Scientist: The target is a bacterial antitoxin, with this sequence: MRWQDHIVATPDTLHGSPRFKGTRIPVSVVLDNLAAGLSPEELYADYPTLPKEAIPAALAYAAELARDRIVPIPAT

The starting nanobody, with both chains numbered sequentially, is: QVQLQESGGGLVQPGGSLRLSCAASGTTVRNKSMGWYRQAPGKERELVASIDSLNIIYYAESVEGRFTISRDNVKNTLYLQMNSLKPEDTAMYYCRDISTSSWGQGTQVTVSS

Predicted structure:
């Protein structure tokens, strides 16, 4: 899984916070919901425009952050 | 013990406005992932708006541009400003502390001519 294909940050959207490509859904919101114990079904019900790759991408991104303090996020 | 109390619902005509409040106790609204959900009769509960720990905001497409989520850290209260209300916005509205999965009891919003 290559999370860089699904997650972007641009200064004009969400103040540069990481989001899923093609959406205004922050990666942090998905991670918070998973940590609170929401099932994937509940998560997609709440955020219907999430891509099917969202959960694996968010987890791969978080795992990289856990190993490293600086993670470049694509603008495109 | 986390407790969330919604208020500000009511009956309003199409095109009208309401401001919902969610007073929190046993938790703070500051730097927390919070959300407003709604459930119409015969429908599943749906997310309307959320605000994360860094104040990054999400809106459902059906309310984008009409609703505004915000919080007042002094009053420890989450808000939903609802403008340009439509009959399809009729629902019970719930506040949620997403980080603890705590729900309020809801406040009814009815939009009818």
């Amino acid at each position: 899984m290559r999370w860089q294909d699904h997650i972007v940050a641009t200064p004009d959207t969400l103040h540069g916070s990481p989001r899923f490509k093609g959406t205004r859904i922050p990666v942090s919101v998905v991670l918070d919901n998973l940590a609170a114990g929401l099932s994937p079904e509940e998560l997609y019900a709440d955020y219907p425009t999430l891509p099917k790759e969202a959960i694996p991408a968010a987890l791969a991104y978080a795992a990289e952050l856990a190993r490293d303090r600086i993670v470049p996020i694509p603008a495109t | 013990q986390v407790q969330l109390q919604e208020s500000g619902g009511g009956l309003v005509q199409p095109g009208g406005s309401l401001r919902l409040s969610c007073a929190a106790s046993g938790t703070t609204v500051r730097n927390k992932s919070m959300g407003w959900y709604r459930q119409a009769p015969g429908k599943e509960r749906e997310l309307v708006a959320s605000i994360d720990s860094l104040n990054i905001i999400y809106y459902a497409e059906s309310v984008e541009g009409r609703f505004t989520i915000s919080r007042d850290n002094v009053k420890n209260t989450l808000y939903l400003q609802m403008n340009s209300l439509k009959p399809e916005d009729t629902a019970m509205y719930y506040c949620r502390d997403i980080s603890t999965s705590s729900w309020g009891q809801g406040t009814q919003v009815t939009v009818s001519s």

Colleague: All structures and binding effects discussed here come from computation, not measurement.

Scientist: What is your verdict on R96→W in the binder's CDR3: a help, a hindrance, or neither?

Colleague: A predicted hindrance. The arginine only grazes the target's L38 and D46, and with tryptophan no reliable pose emerges. Losing a positive charge near an acidic residue may be the cost, so the starting design remains the parent.

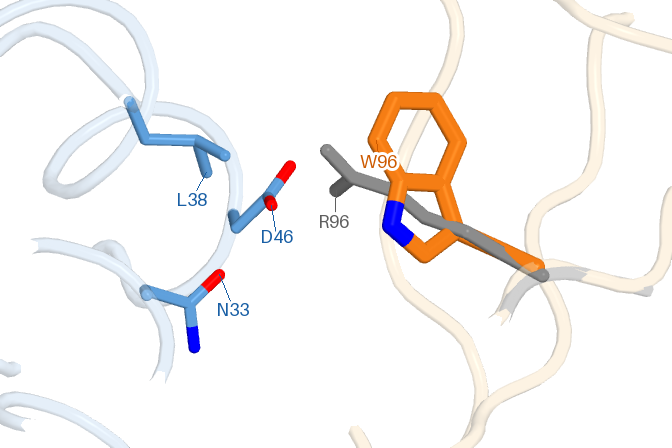
R96→W, laid onto the parent's pose, near the target's L38 and D46, with the old side chain gray, the new one orange and target residues blue. Only one of the repeated predictions is pictured each time, with dashes for its possible hydrogen bonds; the discussion ignores those that don't recur across predictions.

Scientist: Does S50→A in CDR2 give the target a stronger partner than the parent?

Colleague: Yes, a much stronger one by prediction, and it becomes the parent. Serine hydrogen-bonds to the target's Y47, which alanine merely brushes, while the binder's I56 gains packing against the target's V29. This spot may prefer a nonpolar group to a hydroxyl.

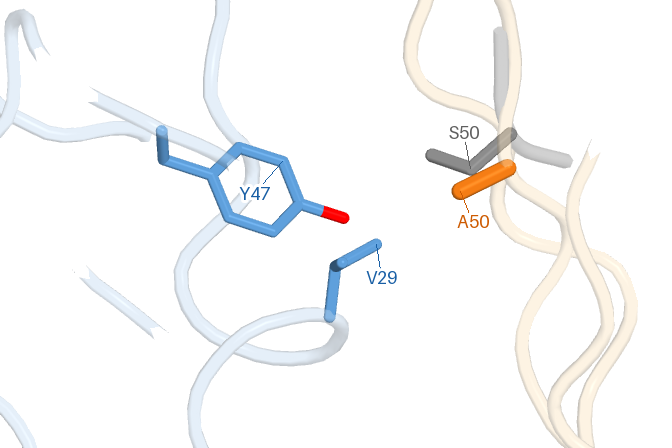
S50→A beside the target's V29 and Y47.

Scientist: How does S53→R/I56→L/S99→I, spanning CDR2 and CDR3, change affinity?

Colleague: It probably lowers it sharply, so the parent stays. In the parent, S53 hydrogen-bonds to the target's D32, I56 rests against its P26 and V29, and S99 skims its A36. The variant has no dependable pose, and no single replacement can be blamed.

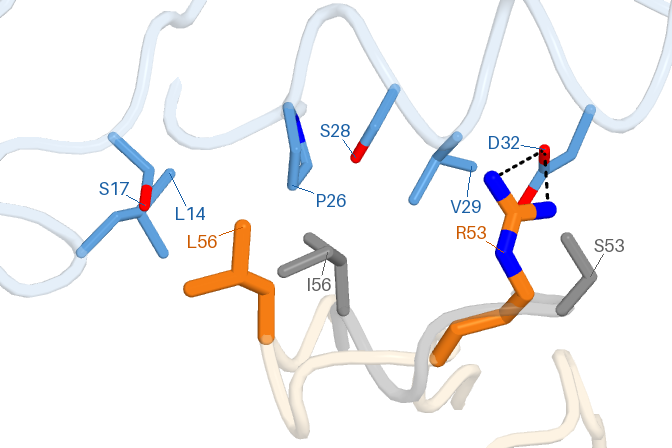
I56→L and S53→R near the target's P26, V29 and D32.

Scientist: Is binding gained or reduced with S33→T/S53→I/S99→N, one replacement in each CDR?

Colleague: Reduced, in the prediction, and none is kept. Threonine preserves the serine's hydrogen bond to the target's D32, and N99 makes only light contacts. Isoleucine has no hydroxyl, and position 53 loses its bonds to D32. That may matter, but the whole pose shifts too.

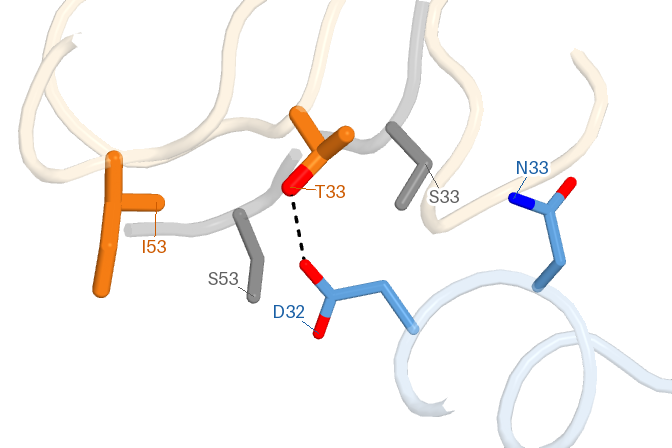
S33→T and S53→I with the target's D32 and N33.

Scientist: Claim: the S33→G/S53→V variant and the parent bind about equally. True or false?

Colleague: False; the variant is predicted to bind worse and is dropped. Both serines hydrogen-bond to the target's D32, whereas glycine makes no lasting contact and valine hardly reaches it. The parent's salt bridge from R96 to the target's E42 also goes. Leaving D32 without these partners plausibly costs binding.

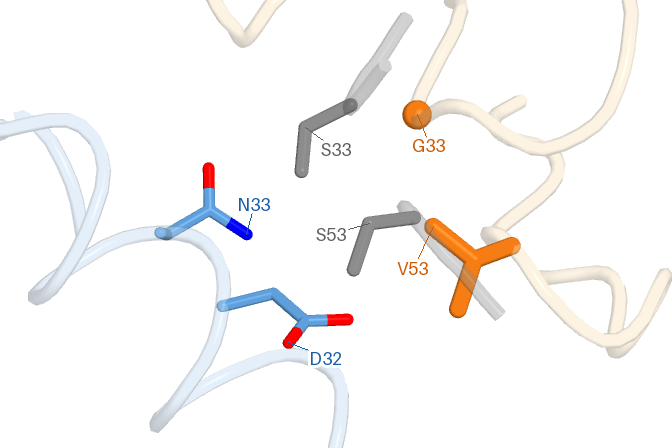
S53→V and S33→G with the target's D32 and N33.

Scientist: Does D52→N/S53→H/Y58→E, all in CDR2, make the binder stickier?

Colleague: No, far less sticky by prediction, with no credible pose, so the parent stands. Its D52 lies against the target's V29 and like-charged D32, S53 bonds to D32, and Y58 covers the target's R24, I25, P26 and Y47. Asparagine should ease the charge repulsion, but losing the hydroxyl or the broad ring may outweigh that.

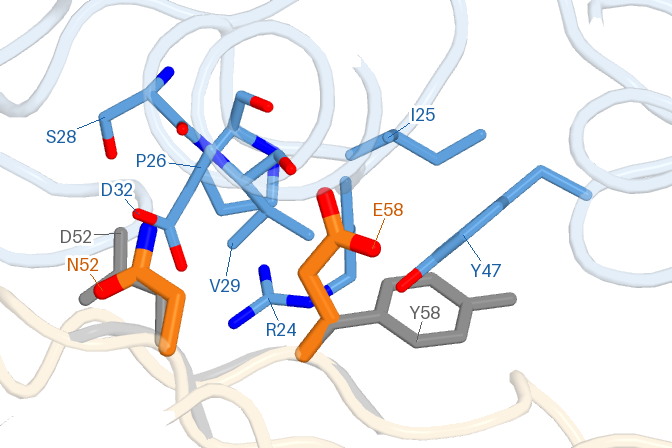
Y58→E and D52→N, laid onto the parent's pose, near the target's I25, D32 and Y47.

Scientist: Would you call D52→L/Y58→L a help, a hindrance, or neither?

Colleague: A major hindrance, as modelled, and it is set aside without a convincing pose. Leucine removes the binder's charge near the target's D32 but cannot hydrogen-bond there, and at 58 it lacks the flat face that tyrosine presents to the target's I25 and Y47. Either could be responsible.

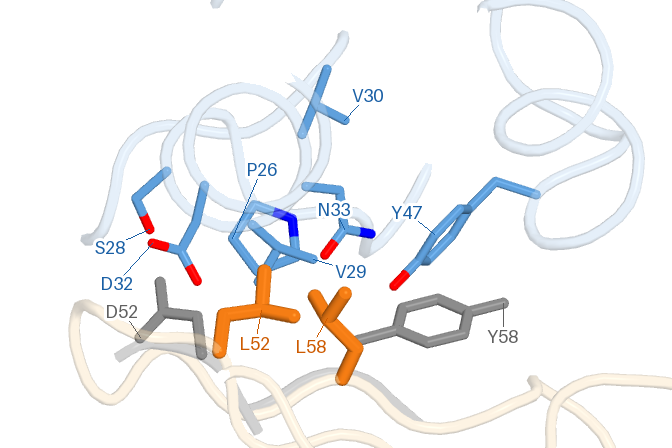
Y58→L and D52→L, laid onto the parent's pose, near the target's V29, D32 and Y47.

Scientist: Does S33→N alone, in CDR1, make a stronger partner?

Colleague: No, the prediction is a much weaker one, so serine stays. Its hydrogen bond to the target's D32 gives way to glancing contact with the target's D32 and N33. The binder's D52 and I56 lose packing, and R96 loses its salt bridge. In this parent, the longer side chain seems to unsettle the wider interface.

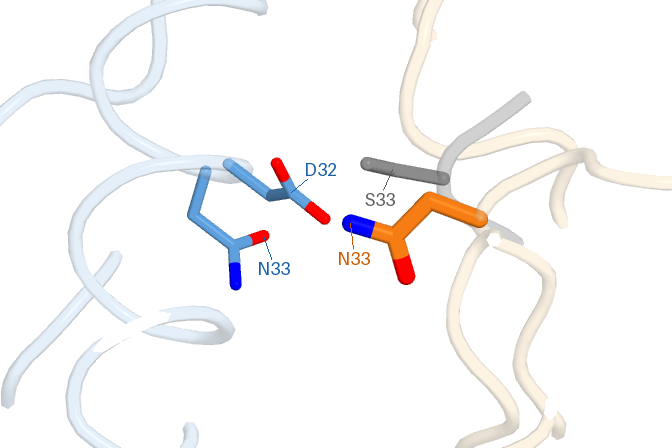
S33→N beside the target's D32 and N33.

Scientist: What does A50→F/D52→S/I56→T in CDR2 do to affinity?

Colleague: It probably raises it, and this variant is the new parent. Where alanine just brushes the target's Y47, phenylalanine packs against its V29 and N33. S52 trades charge repulsion for a hydrogen bond to the target's D32, although the binder's S33 and S53 lose theirs. T56 makes lighter contact than isoleucine. Better filling and less repulsion could both contribute, but the credit cannot be divided.

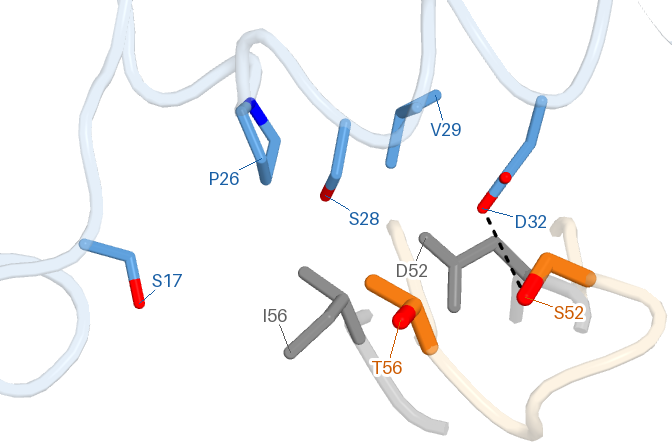
D52→S and I56→T near the target's S28, V29 and D32.

Scientist: With R96→L/I98→V in CDR3, is binding gained or reduced?

Colleague: Greatly reduced, by prediction, and the parent is retained. R96 forms a salt bridge with the target's E42, and I98 packs against its A36 and L38. Leucine cannot pair with an acid, valine has less reach, and no trustworthy pose results. As with tryptophan earlier, the missing charge is a suspect.

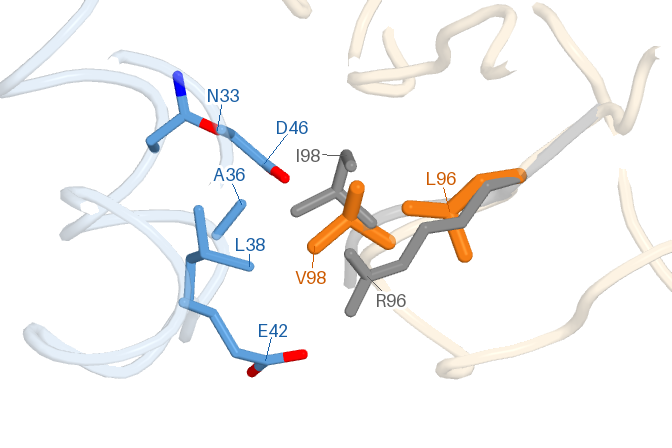
I98→V and R96→L, laid onto the parent's pose, near the target's A36, L38 and E42.

Scientist: True or false: the S33→L/S52→K variant binds about as well as the parent?

Colleague: False; it is expected to bind far worse and is discarded. S33 sits lightly against the target's D32 and A36, while S52 hydrogen-bonds to D32. Lysine might seem a natural match for that acid, yet the variant finds no clear pose. Perhaps the larger side chains lack room.

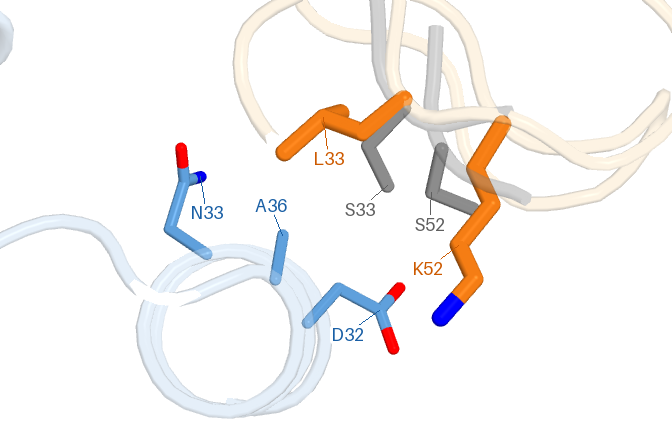
S52→K and S33→L, laid onto the parent's pose, near the target's D32 and A36.

Scientist: Is the binder stickier with Y58→L alone?

Colleague: No, it is modelled as much less sticky, so tyrosine stays. The ring lies against the target's I25, V29 and Y47, and leucine yields no secure pose. Since this replacement is isolated, it suggests that hydrophobicity alone cannot substitute for tyrosine's shape and chemistry.

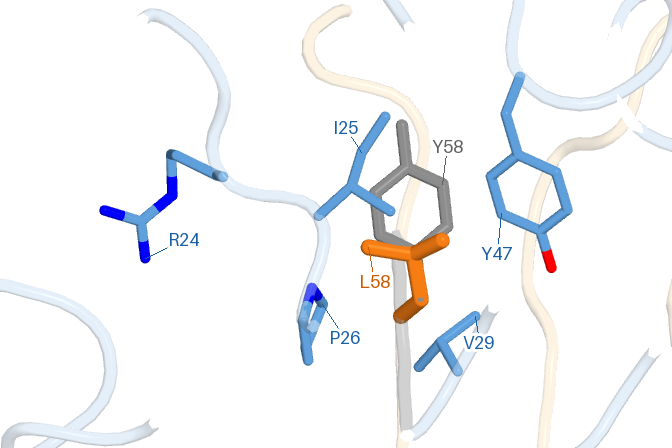
Y58→L, laid onto the parent's pose, near the target's I25, V29 and Y47.

Scientist: What is your verdict on S33→N/S99→N, in CDR1 and CDR3?

Colleague: A predicted help, and both are carried into the new parent. Like the serines, both asparagines lightly touch the target's A36, with position 33 also near its D32. The binder's Y58 gains packing on the target's R24, while S52 loses its hydrogen bond and I98 loosens. These contacts do not explain the gain. S33→N alone fares badly in the earlier parent, so its effect may depend on the surrounding residues.

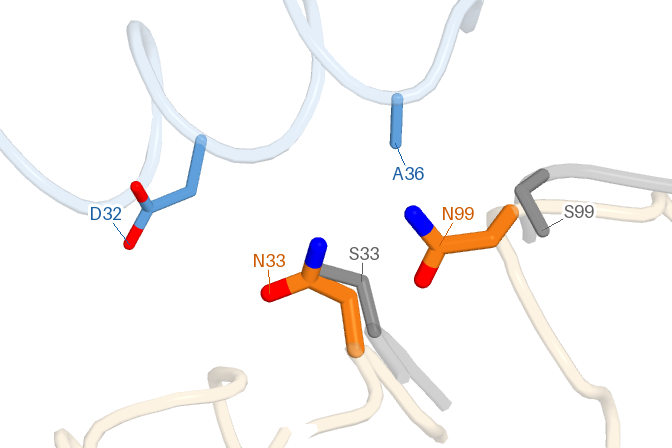
S33→N and S99→N with the target's D32 and A36.

Scientist: Does F50→S/I98→M, in CDR2 and CDR3, offer the target a stronger partner?

Colleague: No, a far weaker one in the prediction, so the parent holds. Serine regains its hydrogen bond to the target's Y47 but gives up phenylalanine's packing on the target's V29 and N33. Methionine presses on the target's L38, which isoleucine only skims. Together with S50→A, this suggests a nonpolar preference at 50, though methionine may share the blame.

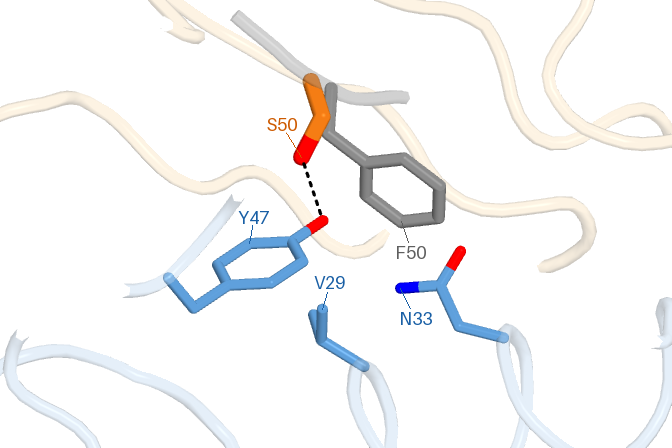
F50→S with the target's V29, N33 and Y47.

Scientist: How does S52→R/Y58→W in CDR2 affect affinity?

Colleague: It probably lowers it greatly, and neither is adopted. S52 just touches the target's D32, and Y58 packs against its R24, I25 and Y47. Both replacements add bulk, and no reliable pose remains. Crowding is plausible, though this pair cannot show whether tryptophan alone would fit.

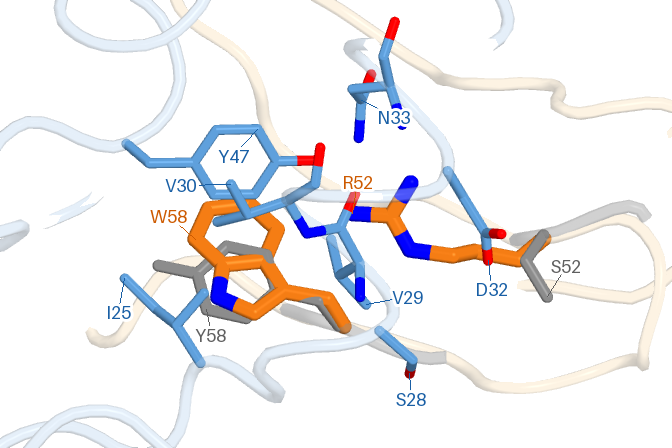
S52→R and Y58→W, laid onto the parent's pose, near the target's I25, D32 and Y47.

Scientist: Is binding gained or reduced with Y58→N?

Colleague: Predicted binding is sharply reduced, and the parent is unchanged. Asparagine hydrogen-bonds to the backbone of the target's R24, and the binder's N33 gains a bond to the backbone of the target's D32. Apparently these cannot make up for tyrosine's packing on the target's R24, I25 and Y47.

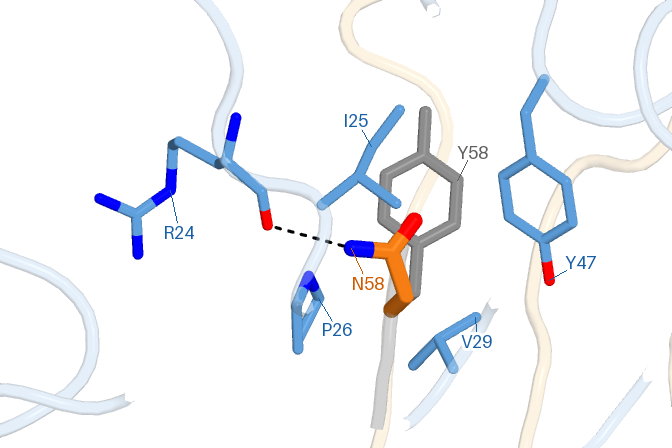
Y58→N near the target's R24, I25 and Y47.

Scientist: Which design is best overall?

Colleague: The one carrying S33→N/S50→F/D52→S/I56→T/S99→N, predicted to bind far better than the start, with a confidently modelled interface: QVQLQESGGGLVQPGGSLRLSCAASGTTVRNKNMGWYRQAPGKERELVAFISSLNTIYYAESVEGRFTISRDNVKNTLYLQMNSLKPEDTAMYYCRDINTSSWGQGTQVTVSS

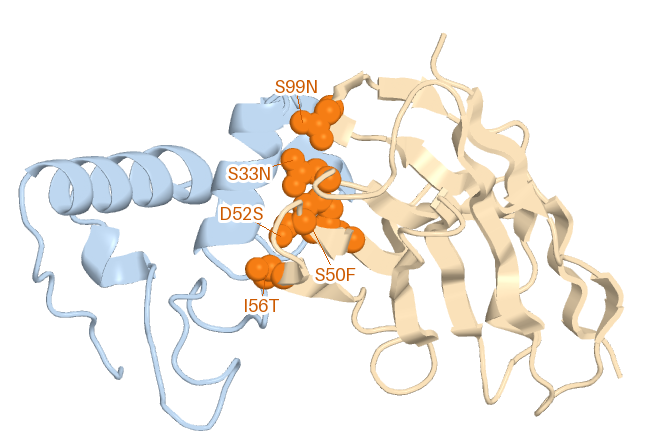
The final complex, with the target pale blue, the binder pale orange and side chains that differ from the start as orange spheres.

Scientist: What does this target want from a binder?

Colleague: The predictions favor tyrosine at binder position 58, against the target's R24, I25 and Y47, and a nonpolar side chain at 50, where phenylalanine reaches the target's V29 and N33. They favor arginine at 96, pairing with the target's E42. In the framework, the binder's Y37 hydrogen-bonds to the target's D46, and its L47 packs on D46 and Y47, though neither position is varied.

Near the target's D32, a small, neutral serine at binder position 52 appears suitable, while the preference at 33 seems to depend on context. The predictions argue against bulky, positively charged residues at 52 or 53, though these appear only in combinations. They also discourage removing the charge at 96, or trading packing at 50 or 58 for a hydrogen bond.